Tuning a minibinder against an SMP-30/gluconolactonase/LRE-like protein

The target is an SMP-30/Gluconolactonase/LRE-like region domain-containing protein from Pseudomonadota, and the sequence here may be just one domain of it. The site is a patch of strands bordered by loops and a short helical turn, and the binder is a 70-residue miniprotein.

Target sequence: MLSIDQLEFTGRELSRPECVLATRSGHLYTADARGGVAVIYPDGRTCLLAHRTESPWLIPNGIALMPDGTFLLAHLGNTSGGVFQLDGHGALKPFLEEVDGIPLPPTNFVGRDHKGNIWITVSTRQHPRHQAARADVADGFIVRIDEQGARIAAEGLGYTNECVVDPAGKHLFVNETFARRTSRFKLAENGTLTRTRNRHGVRPGRFS

Starting binder: SNEIIVDVDPDDDDEVLEYLPNLLFKQLIDIARAEGLDSVAEVLKRVEVRIRTKNPKARRVMEEFVESMR

The binder's first strand pairs with the target's backbone at R180 and T182. A loop then leads into its first helix, which lies across the target's V164, F173 and N175. Every structure and outcome here is a model's prediction, untested at the bench. Each variant is built on the baseline, meaning the best design so far, and compared with it. Substitutions are always in the binder.

1. According to the prediction, I5->V makes the binder better at holding the target. This first-strand residue forms backbone hydrogen bonds with the target's R180 and T182, both before and after the change. Valine is smaller and well suited to strands, which may help, but the contacts do not explain the gain. V5 joins the baseline.

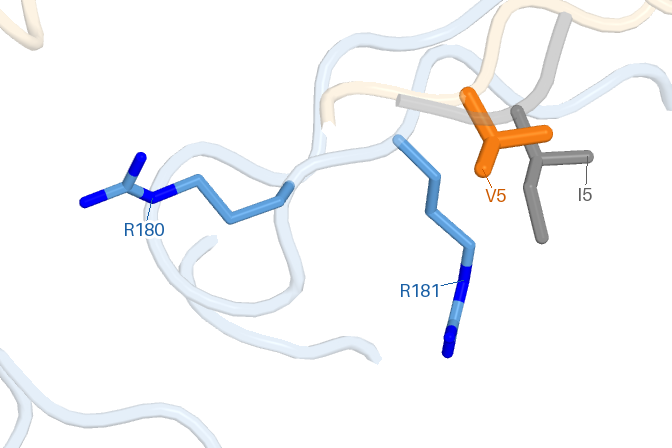
I5->V near the target's R180 and R181, with the old side chain in gray, the new one in orange and target residues in blue. In every panel, a dashed line is a polar contact in that particular model; some don't hold up in repeat predictions, and the text doesn't count them.

2. I'd call Q27->M with K54->Y a predicted loser for binding. In the first helix, Q27 rests against the target's N175 and hydrogen-bonds to the E176 backbone. Methionine gives up that bond while touching more of the target, from N175 to T182. The new loop tyrosine reaches the target's R199 and H200, where lysine had no lasting contact, and the binder repositions. Losing a polar anchor may outweigh the added contact, though either substitution could be responsible.

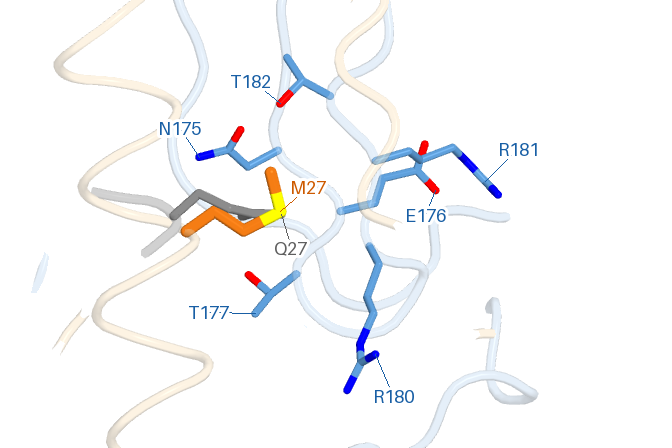
Q27->M among the target's N175, E176, T177, R180, R181 and T182.

3. If Y19->L is made, the binder is expected to bind less well. From the first helix, tyrosine covers the target's V164 and P167. Leucine keeps V164 but trades P167 for D166. A shorter, purely greasy side chain is probably a poorer match for this partly polar surface, so Y19 stays.

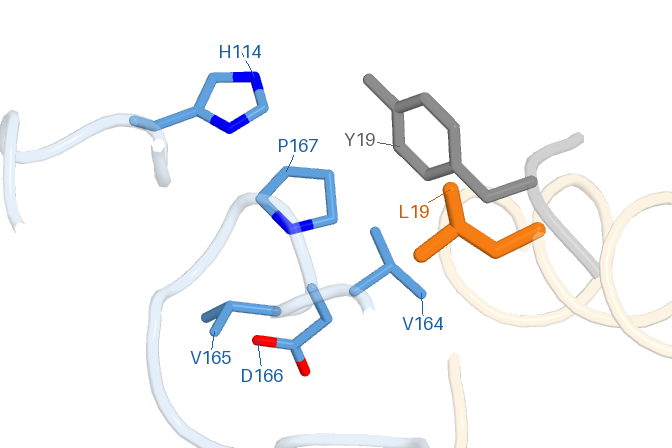
Y19->L with the target's H114, V164, V165, D166 and P167.

4. In silico, I31->Q should raise affinity for the target. Isoleucine, further along the first helix, only grazes the target's T177 and R180. Glutamine hydrogen-bonds to the T177 backbone and to R180, so its amide seems to find partners that a hydrocarbon cannot use. Q31 is carried forward.

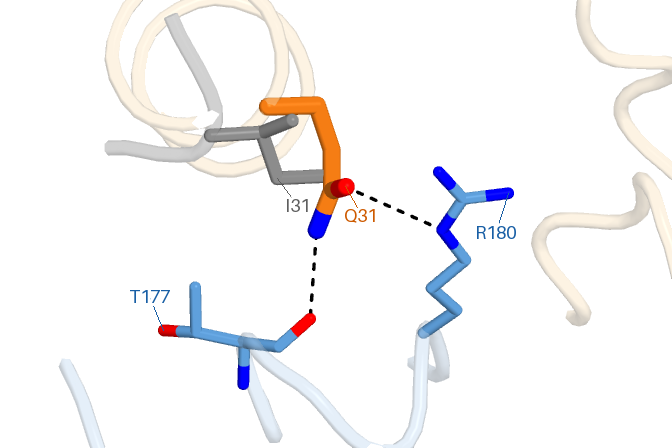
I31->Q beside the target's T177 and R180.

5. For Y19->L with L23->F, the computed result is a loss in binding relative to the baseline. L19 only brushes the target's P167, which tyrosine sat against. In mid-helix, F23 keeps leucine's contacts with the target's E162, F173, N175 and T182 and adds C163, V164 and V174. The binder's K26 gains a salt bridge to the target's E162, but the binder's D30 also approaches that acid. Since Y19->L already lost alone, this says little about phenylalanine, except that it does not rescue the pair.

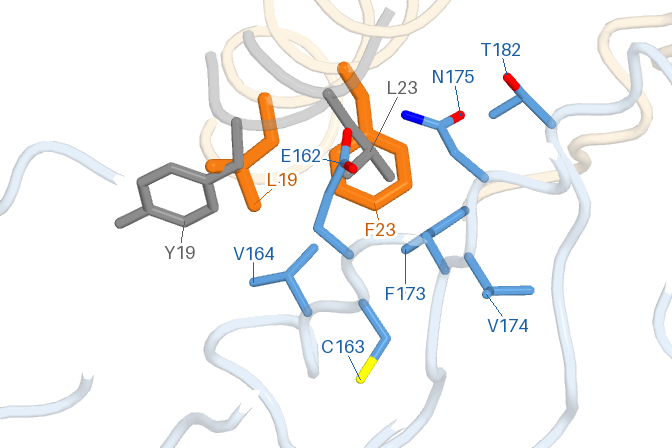
L23->F and Y19->L with the target's E162, C163, V164, F173, V174, N175 and T182.

6. Predicted affinity for the variant with E3->Q and F25->W goes down sharply. Position 3, in the first strand, is at the fringe of the target's R180 either way, and helix position 25 never settles against the target. Elsewhere, the binder's D9 gains a backbone hydrogen bond to the target's R184, and its E15 nears the similarly charged D166. These contacts hardly explain so large a drop. Tryptophan might disturb the binder's own fold, but that is a guess.

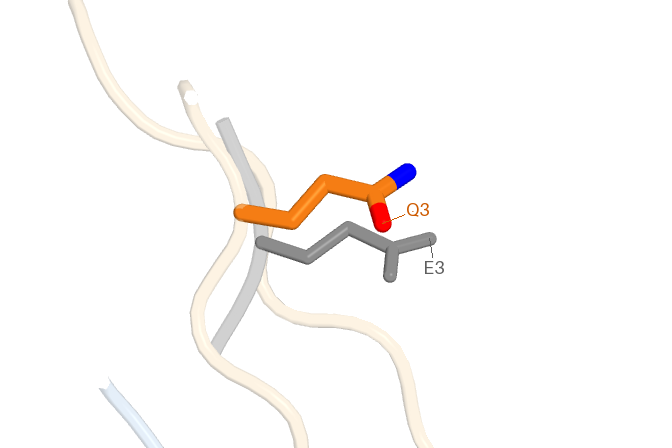
E3->Q, with no target residue close enough to be drawn.

7. According to the prediction, I4->F with V47->I makes the binder much worse at holding the target. In the baseline, strand residue I4 leans on the target's R180, and loop residue V47 just reaches it. The variant cannot be placed reliably, so there are no new contacts to read. Both side chains grow, and crowding around R180 is one possible cause.

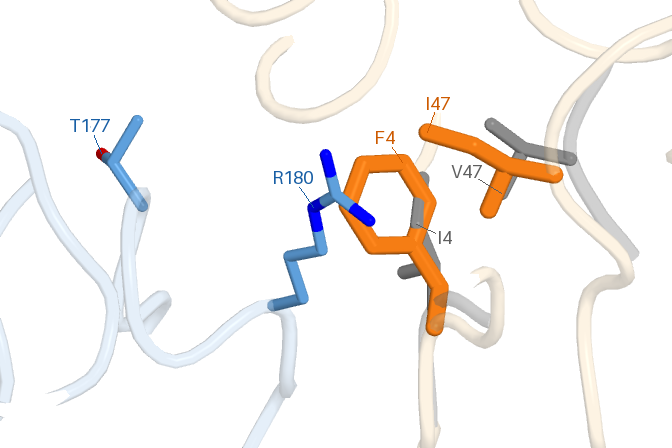
I4->F and V47->I near the target's T177 and R180.

8. I'd call V16->I with Q27->N a big predicted winner. At the start of the first helix, isoleucine keeps valine's contacts with the target's D166 and F173 and adds V164 and P167. Asparagine stays against the target's N175 and keeps a hydrogen bond to the R181 backbone, while swapping the one to E176 for one to T182.

The binder also reseats. Its V8 meets the target's F173, its D13 meets P167 and its E15 hydrogen-bonds to H114, although its Y19 leaves P167 and its L23 leaves T182. Fuller hydrophobic packing and a shorter amide may both contribute, but neither is tested alone. Both enter the baseline.

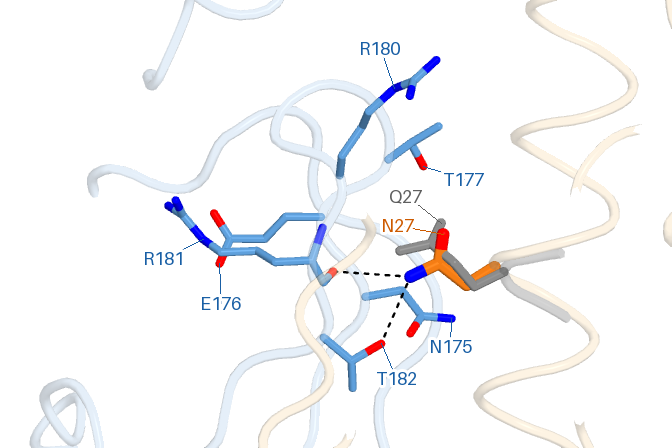
Q27->N among the target's N175, E176, T177, R180, R181 and T182.

9. If E18->A and L20->E are made, the binder is expected to bind far worse. Both lie in the first helix, where the binder's E18 skims the target's M1 and its L20 sits on the target's F173. No dependable binding arrangement emerges for the variant. Putting a carboxylate against that hydrophobic ring is the likelier problem, though the pair cannot be separated.

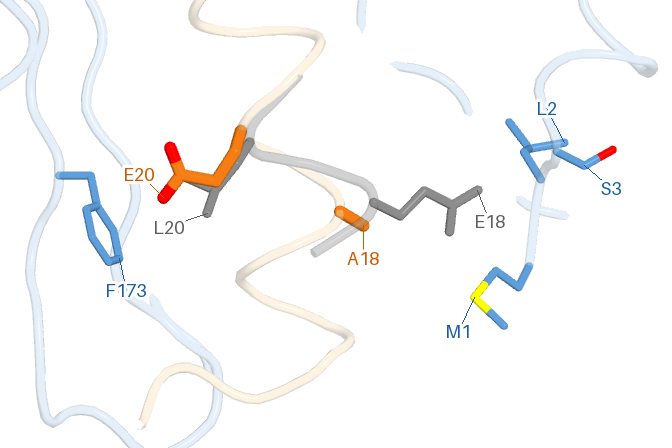
L20->E and E18->A laid onto the earlier design's pose, with the target's M1, L2, S3 and F173.

10. In silico, D14->R with I16->Y should lower affinity a great deal. Helix residue D14 has no regular partner, and arginine only grazes the target's P167. Tyrosine loses all of isoleucine's contacts with the target's V164, D166, P167 and F173. As the binder moves, its D7 loses a salt bridge to the target's R184 and its E15 nears the acidic D166. My inference is that the ring is too large for the space isoleucine fills, though arginine may share the blame.

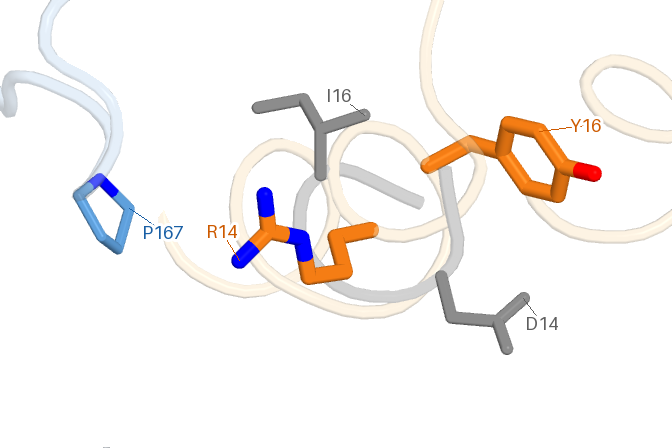
I16->Y and D14->R near the target's P167, with the old binder laid onto the new pose.

11. For D11->W, the modelled result is a heavy loss in binding. This loop aspartate sits near the target's D166, so removing its charge looks attractive, and tryptophan does land on the target's F173 and R184. But the binder shifts, and its V5 and D7 both lose their backbone hydrogen bonds to the target's T182. The bulky ring appears to win local contact at the expense of strand pairing.

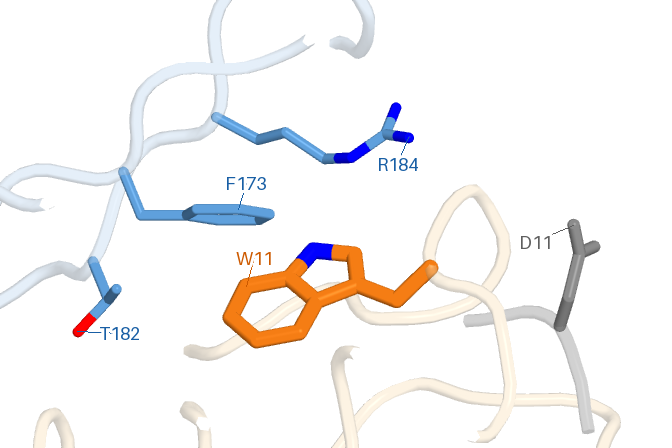
D11->W with the target's F173, T182 and R184, with the old binder laid onto the new pose.

12. Predicted affinity for the variant with I4->H and Q31->N falls steeply. In the baseline, the binder's I4 rests on the target's R180 and its Q31 hydrogen-bonds to the T177 backbone. The variant's placement is too uncertain to interpret. Asparagine may be too short for that bond, and histidine may suit the strand less well. Both variants with a ring at position 4 fare badly, but each carries a second substitution.

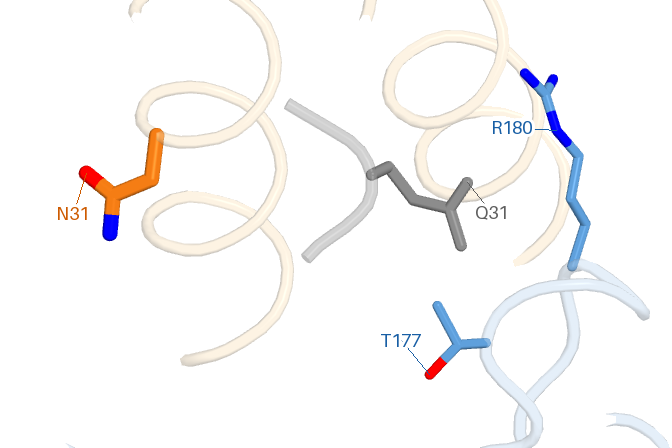
Q31->N laid onto the earlier design's pose, beside the target's T177 and R180.

13. According to the prediction, E3->S with Y19->F leaves the binder much worse at holding the target. Position 3 remains marginal to the target's R180. In the current baseline, Y19 touches the target's V164 and hydrogen-bonds to E162. Phenylalanine lacks the hydroxyl and lies against V164, D166 and F173 instead. The binder moves, and its D13 and E15 come away from the target's P167. The hydroxyl may matter, but so may E3, whose replacement has now twice accompanied a large drop.

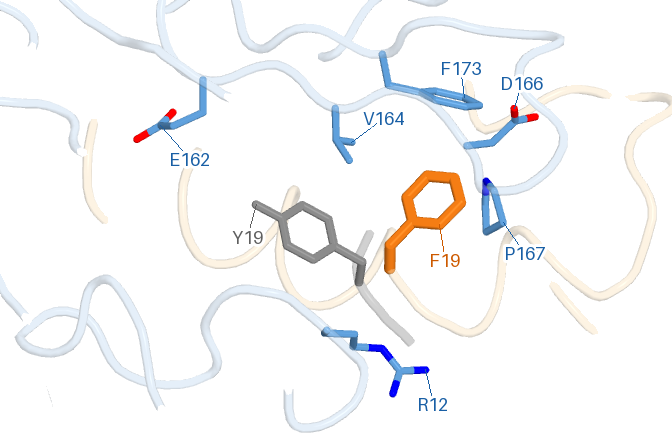
Y19->F with the target's R12, E162, V164, D166, P167 and F173.

14. I'd call Q31->D a loser for predicted binding. Aspartate forms a salt bridge with the target's R180 but gives up glutamine's hydrogen bond to the T177 backbone. The binder settles differently: its N27 bonds to the target's N175 instead of the R181 backbone, and its V8 leaves F173. Glutamine's reach and ability to donate a hydrogen bond seem worth more here than an opposite charge.

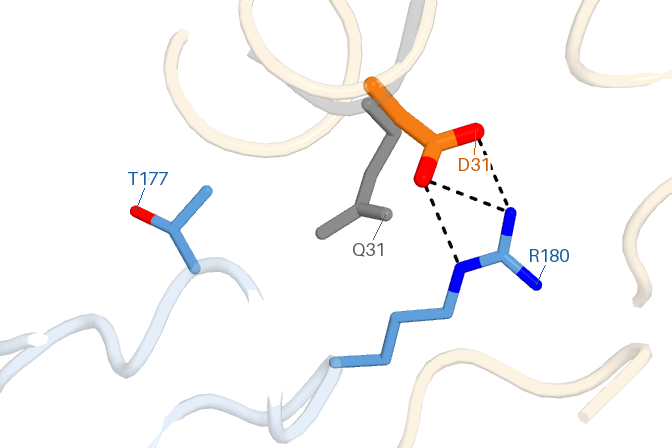
Q31->D beside the target's T177 and R180.

15. If P10->N is made, the model expects much weaker binding. This proline, in the loop between strand and helix, makes only glancing contact with the target's F173, yet the variant has no trustworthy docked position. So little contact cannot readily explain the loss. Proline's rigidity may hold the loop in a shape that lets strand and helix engage together.

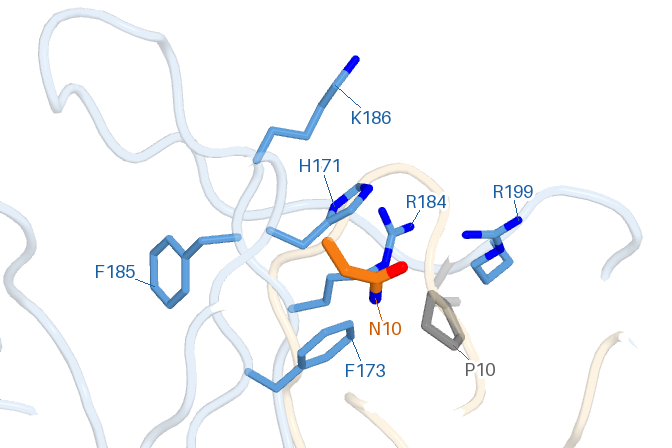
P10->N laid onto the earlier design's pose, with the target's H171, F173, R184, F185, K186 and R199.

16. In silico, E18->R should lower affinity for the target. The binder's glutamate only skims the target's M1, and arginine finds no stable partner. The contacts offer little explanation, although reversing a charge could affect the helix or longer-range electrostatics. The binder keeps E18.

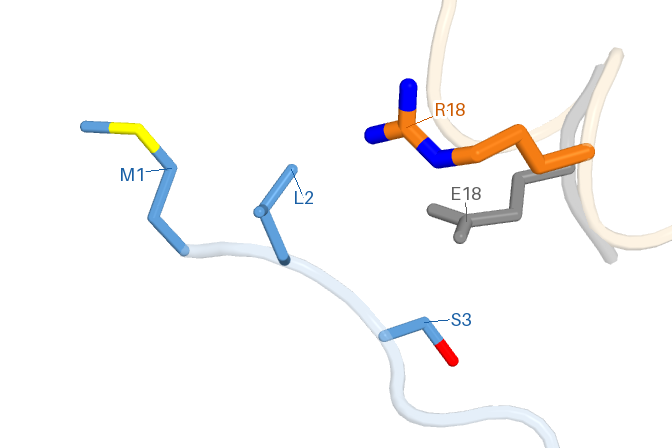
The binder's E18->R near the target's M1, L2 and S3.

17. For D7->G, the computed result is a large loss in binding. This first-strand aspartate pairs its backbone with the target's T182, forms a salt bridge with R184 and hydrogen-bonds to T196. With glycine, the model finds no convincing complex. Glycine removes the side chain and makes the backbone more flexible, so it probably undermines both kinds of anchoring.

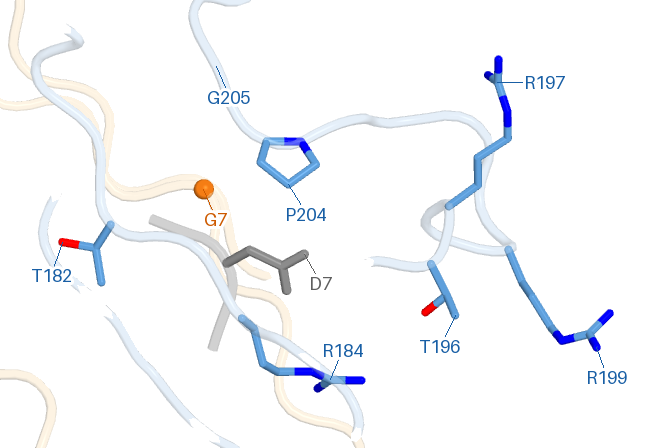
D7->G with the target's T182, R184, T196, R197, R199, P204 and G205.

The best design overall is variant 8, which carries I5->V, V16->I, Q27->N and I31->Q. It is predicted to bind far better than the start, and its interface is modelled with confidence.

Final binder: SNEIVVDVDPDDDDEILEYLPNLLFKNLIDQARAEGLDSVAEVLKRVEVRIRTKNPKARRVMEEFVESMR

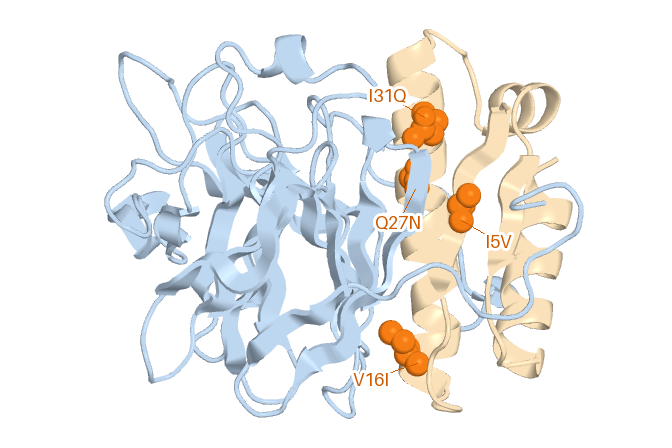
The final complex, with the target in pale blue, the binder in pale orange and side chains that differ from the start as orange spheres.

So what does this target want? The predictions favor a binder strand paired with the target's R180 and T182, with valine at position 5, aspartate at 7 to engage R184 and T196, and proline at 10 in the following loop. They also favor medium-sized aliphatic side chains around the target's F173, supplied by the binder's V8, I16, L20 and L23.

At the polar margins, the favored design has tyrosine at 19 for the target's E162 and V164, asparagine at 27 for R181 and T182, and glutamine at 31 for the T177 backbone. The evidence for I16 and N27 is shared, since they arrive together. The binder's K26 and R33 form salt bridges with the target's E18, and its E35 forms one with R180, though none of these is varied.

The predictions argue against a bulky ring at binder position 11, leucine at 19, aspartate at 31, arginine at 18, and loosening the backbone at 7 or 10. Paired substitutions also counsel caution about rings at 4 or 16, a charge at 20, methionine at 27 and replacing E3. An added contact is not enough on this surface: the modelled gains all keep the strand paired and the helix well seated.